# Substitutions in an antibody against ribosomal protein bL17

The target is bacterial large ribosomal subunit protein bL17: MNHGISLRKLGFYPSYRKSVLRNLATSLILNGRIETTEARAKEVRRIVDKLITKAKEDNLNTRRYAHSVLFDKEAVYKLFELAKEYKDRPGGYTRILKLAKYRRGDGTPLVLIELVKE

The starting antibody Fv, numbered sequentially along each chain, is: VH: QVQLQQSGPRLVRPSQTLSLTCAISGDSVSKSFRLWSWIRQSPSRGLEWLGRTYRTFKWIDDYAVSVKSRITVNPDTSRNQFTLQLNSVTPEDTALYYCARDPQEKMGFQYAFGYWGQGTLVTVSS VL: QSALTQPASVSGSPGQSITISCTGTSSDVGISELVSWYQQHPDKAPKVLLYEVSKRPSGVSSRFSGSKSGNTASLTISGLQAEDQADYHCSSLVSIDSLVFGGGTKLTVL

Modelled complex:
Amino acid sequence: MNHGISLRKLGFYPSYRKSVLRNLATSLILNGRIETTEARAKEVRRIVDKLITKAKEDNLNTRRYAHSVLFDKEAVYKLFELAKEYKDRPGGYTRILKLAKYRRGDGTPLVLIELVKE
Amino acid sequence: QVQLQQSGPRLVRPSQTLSLTCAISGDSVSKSFRLWSWIRQSPSRGLEWLGRTYRTFKWIDDYAVSVKSRITVNPDTSRNQFTLQLNSVTPEDTALYYCARDPQEKMGFQYAFGYWGQGTLVTVSS
Amino acid sequence: QSALTQPASVSGSPGQSITISCTGTSSDVGISELVSWYQQHPDKAPKVLLYEVSKRPSGVSSRFSGSKSGNTASLTISGLQAEDQADYHCSSLVSIDSLVFGGGTKLTVL
């Protein structure tokens, strides 16, 4: 049996990985697409889908949440513009596409994650 | 109907800069999620993607590694066009050059070439 | 040498189906989920037939279909017609800054 409390707490501690994921989410919002590992892309998808869902309601609480996650005020501005375009879409605002490239050294597959419409 | 009309010189001397223009009608270079690309074709290397420019909140460029040190792709929103500059050309840069845009108007990127200019054969020769 | 391998030529008779393959040549250059196919008649710009492996733009005949298995993408042309005689090129997005083409396949309609 694993230590359930320890595993839950590891998910809440600040880390280098959390900062990397926040930078990737910021870049995805600003640029519309990024190239990264599949594991990071799945985490970024979770973060960005949540941001877009919350941003559908534009109020002080949702803007504070977006600012707590995204590193760039222009990314927050862009997020709320994107949320208007997705108003009638209940979820699935990103897609992950496998590329034909692997990270040197360990062969980790690289993927493209991008914002989608229709 | 999106149409791409190319212009520029057909003869360039070695070490000079190759410059081509792609004028856009039926669309706007400044619209988001449009990939404005340059591709060339030669008998020895076939089709070769050179680079693209596109706008999100800002202008972003992606260039092929083989030409990255020499290439610039510039949008010109006032004239609704985009340009290719390739510095320090050699005879190996002789090719038929095309501008292109992705095939569909929607949010999200299509990494394909749906609209093509008519092509410009550029010869690099003394 | 093209990063993607296509047969140099294929041929078929009117009404037949033919398939053109496009195969990656190394672990660092291969077939992604972002594969496109182009038809090019002599002295003309290429025309997109398929993108994202199997998606067909508006105005492209349903006789053109695409698939992918492992490191190989395939274009199938059913009901071959004389006007299908052309060069066919595949492409694959390897990474954001690396889009590669195959060497092309000359299709002859007998």
């Amino acid at each position: 049996m694993n230590h359930g409390i320890s595993l839950r707490k590891l998910g809440f501690y600040p880390s280098y990985r959390k900062s990397v994921l926040r930078n990737l989410a910021t870049s995805l919002i600003l640029n519309g697409r990024i190239e990264t590992t599949e594991a990071r892309a799945k985490e970024v998808r979770r973060i960005v889908d949540k941001l877009i869902t919350k941003a559908k309601e534009d109020n002080l609480n949702t803007r504070r949440y977006a600012h707590s996650v995204l590193f760039d005020k222009e990314a927050v501005y862009k997020l709320f513009e994107l949320a208007k375009e997705y108003k009638d879409r209940p979820g699935g605002y990103t897609r992950i596409l496998k590329l034909a490239k692997y990270r040197r050294g360990d062969g980790t597959p690289l993927v493209l994650i991008e914002l989608v419409k229709e | 109907q999106v149409q791409l009309q190319q212009s520029g010189p057909r003869l360039v001397r070695p070490s000079q800069t190759l410059s081509l223009t792609c004028a856009i009608s039926g669309d706007s270079v400044s619209k988001s999620f449009r990939l404005w690309s340059w591709i060339r074709q030669s008998p020895s290397r076939g089709l070769e993607w050179l680079g693209r420019t596109y706008r999100t909140f800002k202008w972003i460029d992606d260039y092929a590694v083989s030409v990255k040190s020499r290439i610039t792709v510039n949008p010109d929103t006032s004239r609704n066009q985009f340009t290719l500059q390739l510095n320090s050309v050699t005879p190996e840069d002789t090719a038929l050059y095309y501008c292109a845009r992705d095939p569909q108007e929607k949010m999200g990127f299509q990494y394909a070439f749906g609209y093509w200019g008519q092509g410009t054969l550029v010869t690099v020769s003394s | 040498q093209s990063a993607l391998t296509q047969p140099a030529s294929v041929s078929g008779s009117p009404g037949q189906s033919i398939t053109i393959s496009c195969t990656g040549t190394s672990s660092d250059v291969g077939i992604s989920e972002l594969v496109s196919w182009y038809q090019q008649h002599p002295d003309k710009a290429p025309k997109v037939l398929l993108y994202e492996v199997s998606k067909r733009p508006s105005g492209v005949s349903s006789r053109f279909s695409g698939s992918k298995s492992g490191n190989t993408a395939s274009l199938t042309i059913s009901g071959l017609q004389a006007e299908d005689q052309a060069d066919y090129h595949c492409s694959s997005l390897v990474s954001i800054d690396s889009l590669v083409f195959g060497g092309g396949t000359k299709l002859t309609v007998l």

All structures and effects on binding here are computed predictions, not measurements.

## Step 1: VL D28E

Problem: Does a longer acidic side chain in CDR-L1 help?

Solution: The variant ranks level with its parent, the starting design, which stays. VL Asp28 only grazes target Ala100 and Tyr102, and glutamate grazes just Ala100, suggesting a peripheral position.

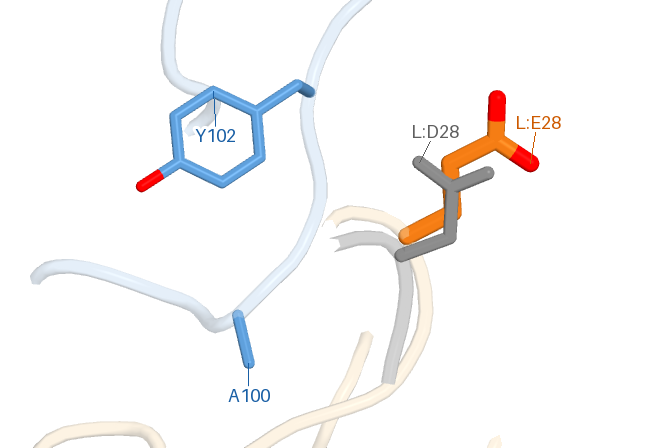
VL D28E beside Ala100 and Tyr102, with the old side chain gray, the new one orange and target residues blue. Only one of the repeated predictions is pictured each time, with dashes for its possible hydrogen bonds; only those that persist from model to model count as bonds in the text.

## Step 2: VL L93K

Problem: What does a positive charge do in CDR-L3?

Solution: The ranking hardly moves, and the parent stays. VL Leu93 brushes target Leu99, Ala100 and Leu112, while lysine sits near the similarly charged Arg33. Gains elsewhere, including a backbone hydrogen bond from VL Ile96, may offset any repulsion.

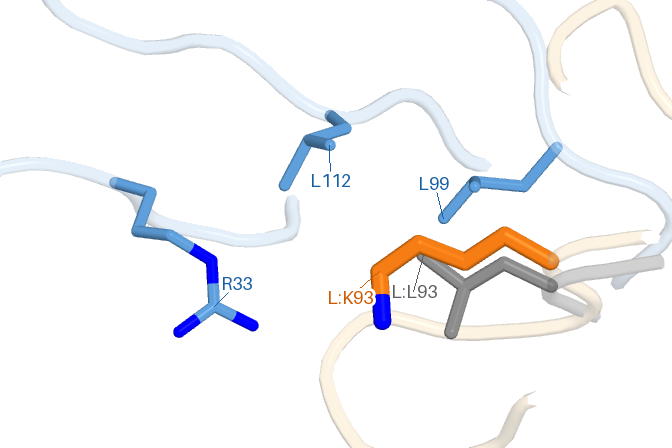
VL L93K with target Arg33, Leu99 and Leu112.

## Step 3: VL L93W

Problem: Would a large aromatic ring suit the same position?

Solution: It ranks about the same and is not kept. Tryptophan only skims target Leu99 and Ala100, so its extra surface adds no firm packing.

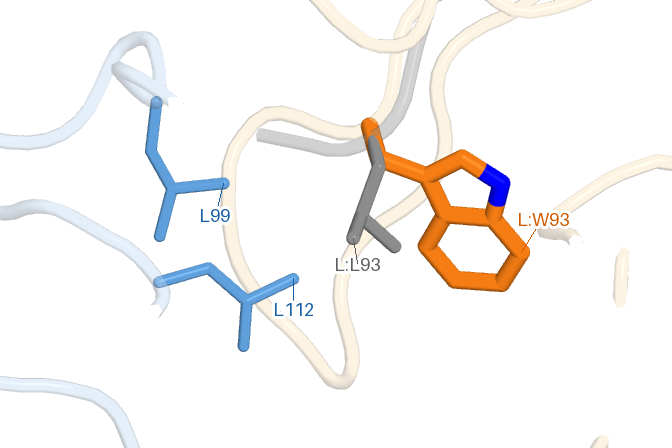
VL L93W with target Leu99 and Leu112.

## Step 4: VH Y111K

Problem: Can lysine replace this CDR-H3 tyrosine?

Solution: The result is roughly a tie, leaving the parent in place. VH Tyr111 rests against target Leu112, whereas lysine finds no lasting partner. That packing appears dispensable in this parent.

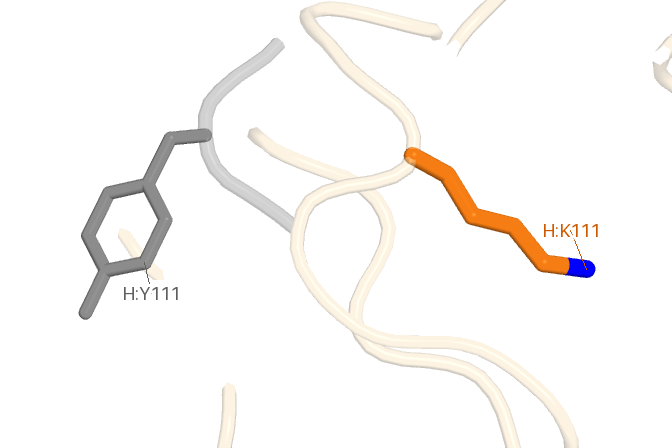
VH Y111K, with the old binder overlaid on the new pose and no target residue near enough to draw.

## Step 5: VH I60H/F109W

Problem: What about histidine in CDR-H2 with tryptophan in CDR-H3?

Solution: The pair ranks alongside the parent and is set aside. VH His60 meets target Asn31 as isoleucine does. VH Trp109 keeps phenylalanine's contacts with target Gly32, Arg33 and Arg95 and adds Glu114, without a net benefit for the pair.

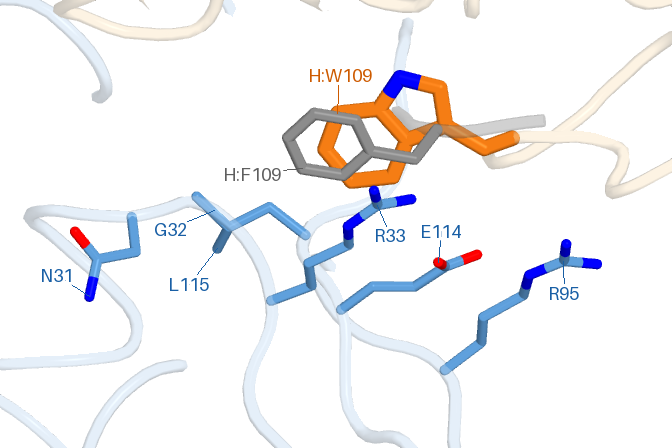
VH F109W with target Asn31, Gly32, Arg33, Arg95, Glu114 and Leu115.

## Step 6: VH M107G

Problem: What happens when this CDR-H3 side chain is removed?

Solution: The design ranks higher and becomes the parent. VH Met107 lies against target Tyr86 and Lys117, while glycine merely brushes Lys117 and Glu118. Elsewhere, VH Phe57 gains packing with target Leu30 and VH Tyr111 with Glu114, and the VL Ile96 backbone bonds to Arg33, though VH Phe109 loses Gly32. Glycine's small size and flexibility may let the loops settle better.

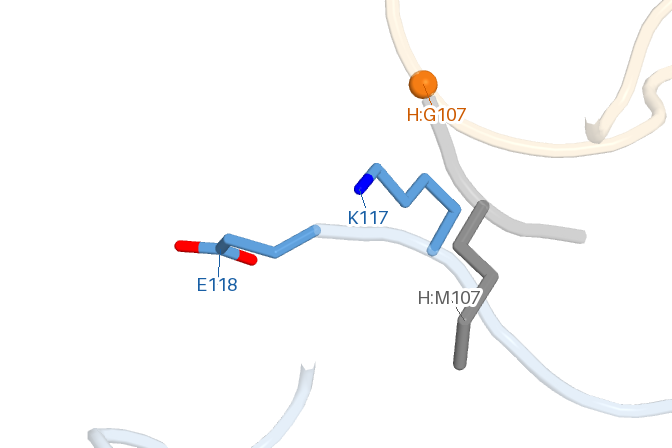
VH M107G near target Lys117 and Glu118, with the old binder overlaid on the new pose.

## Step 7: VL I31N

Problem: Does a polar amide suit this CDR-L1 position?

Solution: It ranks lower and is dropped. VL Ile31 scarcely reaches target Ala100, while asparagine hydrogen-bonds to Tyr102. However, VH Phe57 loses target Leu30, and the new bond may not repay that hydrophobic contact.

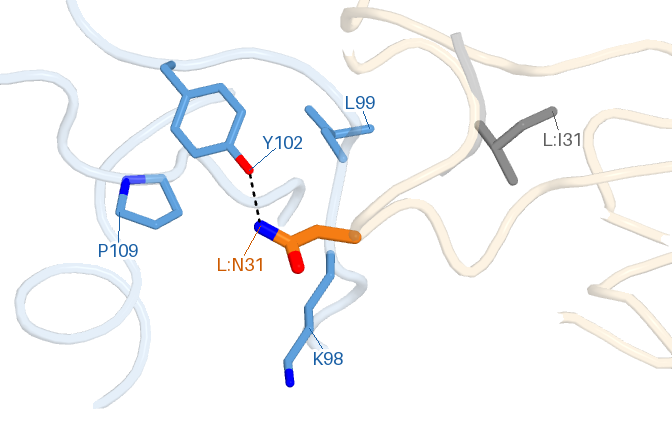
VL I31N near target Lys98, Leu99, Tyr102 and Pro109, with the old binder overlaid on the new pose.

## Step 8: VL I31Y/I96Y

Problem: Can tyrosines replace isoleucines in CDR-L1 and CDR-L3?

Solution: This design ranks far lower, so both isoleucines stay. In the parent, VL Ile96 nestles against target Arg33, Ile34, Glu35 and Leu112. The variant cannot be placed reliably on the target. Crowding at VL position 96 is plausible, but either substitution could be responsible.

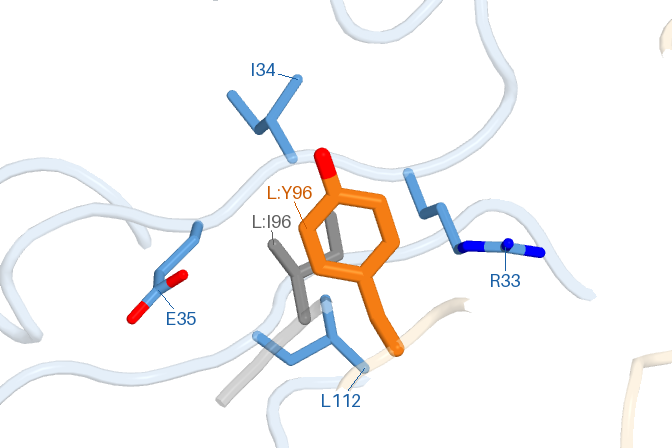
VL I96Y with target Arg33, Ile34, Glu35 and Leu112.

## Step 9: VL S32D

Problem: How does an acid fare in place of this CDR-L1 serine?

Solution: It ranks far lower and is discarded. VL Ser32 sits against target Leu99, and aspartate adds Ala100, while VH Phe57 loses target Leu30. Pressing a charge against nonpolar residues probably costs it favorable contact with water.

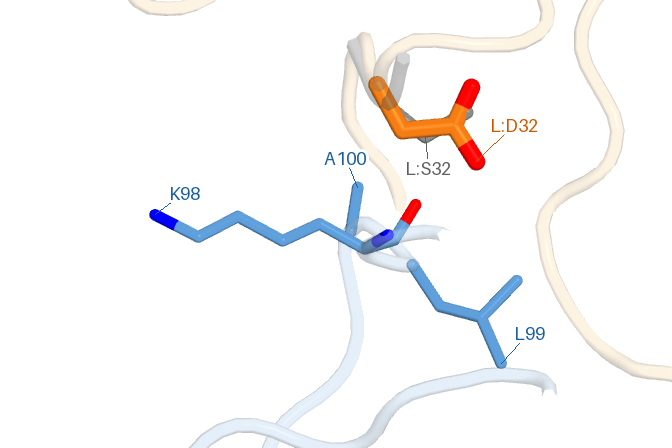
VL S32D with target Lys98, Leu99 and Ala100.

## Step 10: VL S32R

Problem: What about the opposite charge?

Solution: Arginine ranks lower than the parent, so serine stays. It extends the packing from target Leu99 to Lys98 and Ala100 and hydrogen-bonds to the Leu99 backbone. It also brings positive charge near Lys98, which may outweigh those gains.

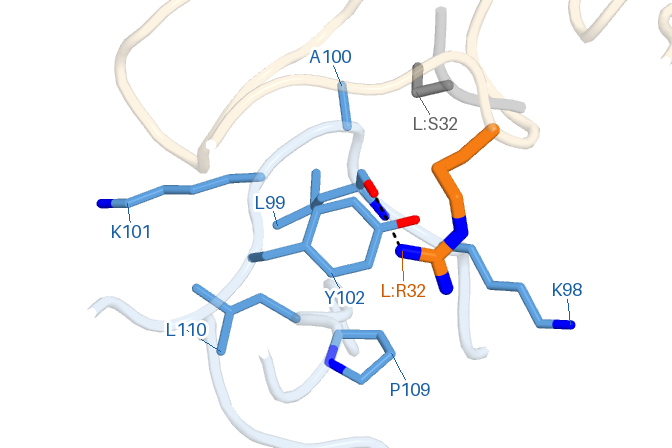
VL S32R with target residues including Lys98, Leu99 and Ala100.

## Step 11: VL L34W

Problem: Is a bigger hydrophobic residue useful here in CDR-L1?

Solution: The variant ranks far lower, and leucine remains. Tryptophan keeps leucine's contact with target Leu97 and adds Leu112. Yet VH Tyr111 loses its packing with target Glu114, and VL Ile96 its backbone bond to Arg33, suggesting that the ring displaces neighboring loops.

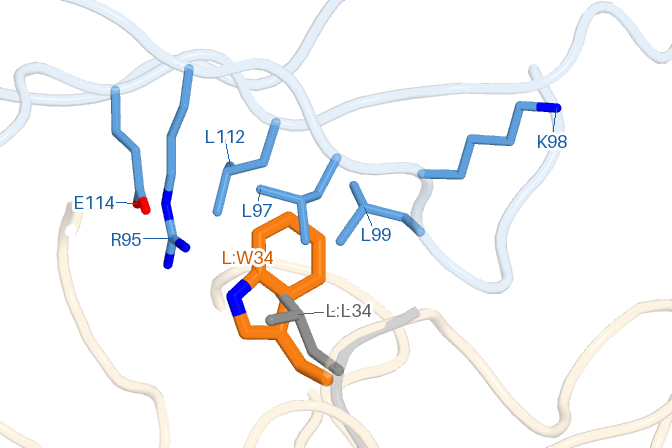
VL L34W with target residues including Leu97, Leu112 and Glu114.

## Step 12: VL D28E/E33D

Problem: What if two CDR-L1 acids trade lengths?

Solution: The rank is essentially unchanged, and the parent stays. VL Glu28 gives up aspartate's faint contacts. VL Asp33 preserves glutamate's hydrogen bonds to the target Lys98 backbone and adds packing against Leu97.

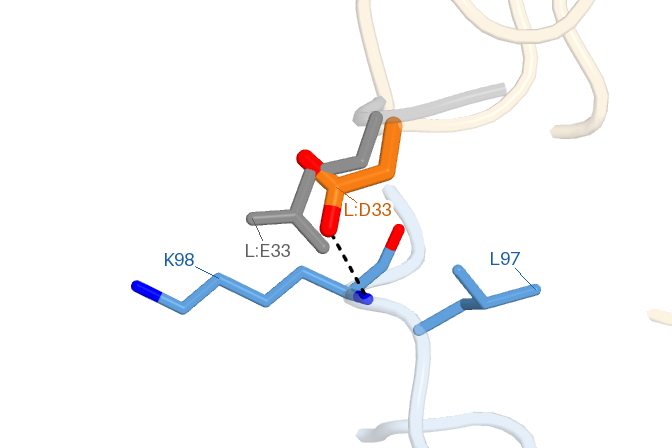
VL E33D with target Leu97 and Lys98.

## Step 13: VH Y111I/VL D28E

Problem: How does isoleucine in CDR-H3 combine with the longer CDR-L1 acid?

Solution: Together they rank lower and are dropped. In this parent, VH Tyr111 hydrogen-bonds to target Arg33 and Glu114 and lies against Leu112 and Glu114. Isoleucine only grazes Arg33, which also loses its salt bridge with VH Asp62. VL Glu28 remains peripheral and is neutral in earlier steps, so losing tyrosine is the likelier cause.

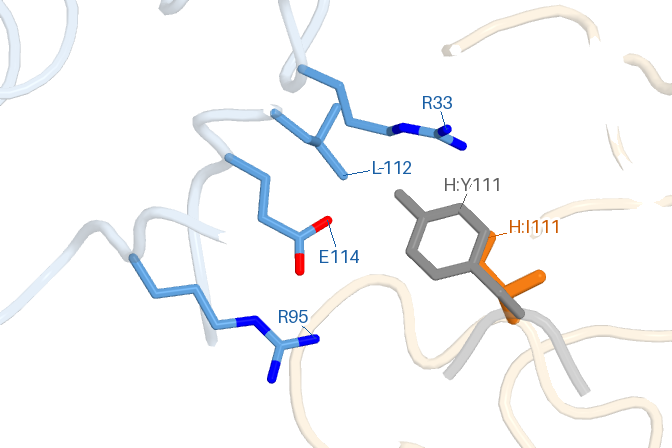
VH Y111I with target Arg33, Arg95, Leu112 and Glu114.

## Step 14: VH G107Y/VL S32G

Problem: What follows from adding a ring in CDR-H3 while trimming CDR-L1?

Solution: The combination ranks lower, so the parent holds. VH Tyr107 reaches target Val116, while VL Gly32 loosens serine's contact with target Leu99. New backbone bonds form with target Ala100 and Tyr102, but VH Tyr111 loses packing with Glu114. The two effects cannot be separated.

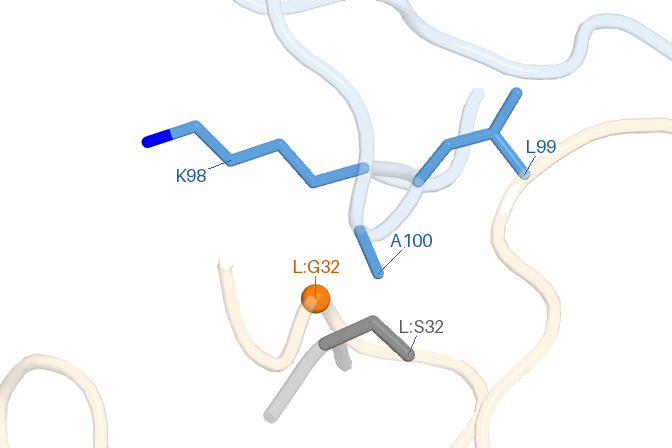
VL S32G with target Lys98, Leu99 and Ala100.

## Step 15: VL V29I/E52D

Problem: What do conservative substitutions in CDR-L1 and CDR-L2 do?

Solution: They rank far lower and are not kept. VL Ile29 loses valine's light touch on target Ala100, while VL Asp52 retains the salt bridge to target Arg95. VH Tyr111 loses packing with target Glu114, and VL Ile96 its bond to Arg33, but the contacts do not fully explain so large a drop.

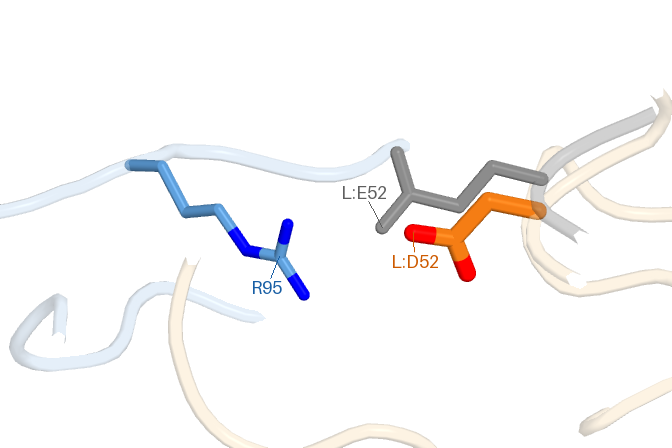
VL E52D with target Arg95.

## Step 16: VH F109W/VL E33D

Problem: What happens when the CDR-H3 tryptophan joins the shorter CDR-L1 acid?

Solution: The pair ranks higher and becomes the parent. VH Trp109 adds target Gly32 to phenylalanine's contacts, and VL Asp33 adds target Leu97 while still bonding to the Lys98 backbone. Each appears earlier in a neutral pair, so the gain may depend on their combination or on VH Gly107. Neither earns the credit alone.

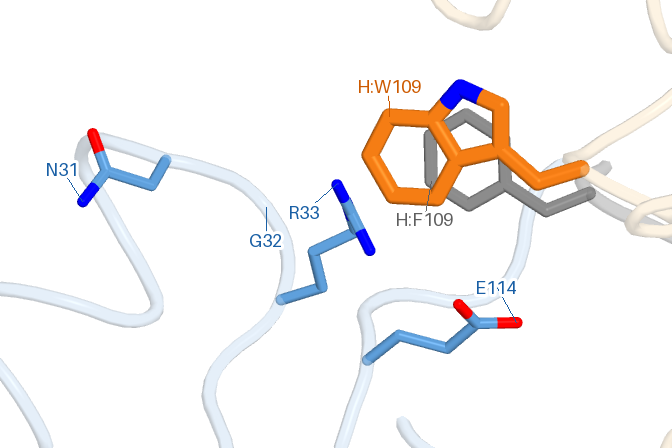
VH F109W with target Asn31, Gly32, Arg33 and Glu114.

## The resulting design: VH M107G/F109W and VL E33D

The best design carries these three substitutions and ranks far higher than the start: VH: QVQLQQSGPRLVRPSQTLSLTCAISGDSVSKSFRLWSWIRQSPSRGLEWLGRTYRTFKWIDDYAVSVKSRITVNPDTSRNQFTLQLNSVTPEDTALYYCARDPQEKGGWQYAFGYWGQGTLVTVSS VL: QSALTQPASVSGSPGQSITISCTGTSSDVGISDLVSWYQQHPDKAPKVLLYEVSKRPSGVSSRFSGSKSGNTASLTISGLQAEDQADYHCSSLVSIDSLVFGGGTKLTVL

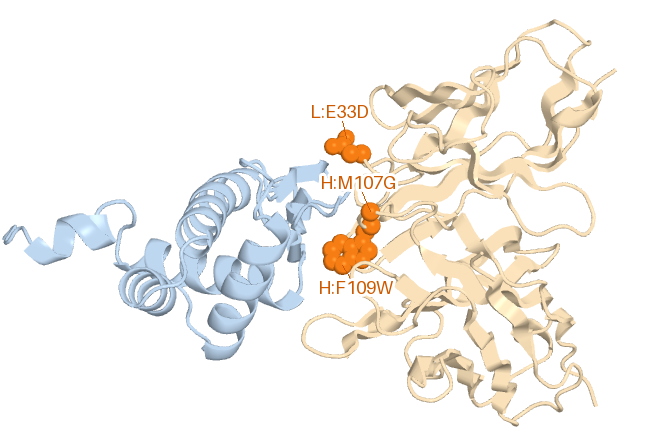
The final complex, with the target pale blue, the binder pale orange and changed side chains as orange spheres.

## What bL17 wants from a binder

The predictions favor aromatic residues at VH 109 and 111, covering target Arg33, Leu112 and Glu114, with glycine nearby at VH 107. Tyrosine at VH 111 seems to matter once that glycine is present. The modelled interface also pairs VH Asp62 with target Arg33 and VL Glu52 with target Arg95.

Along target Leu97 to Ala100, the favored VL residues are modest in size: serine at 32, an acid that bonds to the backbone at 33, and leucine at 34. VL Ile96 supplies packing and backbone bonds along target Arg33 to Glu35.

The predictions argue against either charge at VL 32, asparagine at VL 31, tryptophan at VL 34, and the VL pairs I31Y/I96Y and V29I/E52D. An extra local contact often fails to improve predicted binding when contacts in other loops are lost.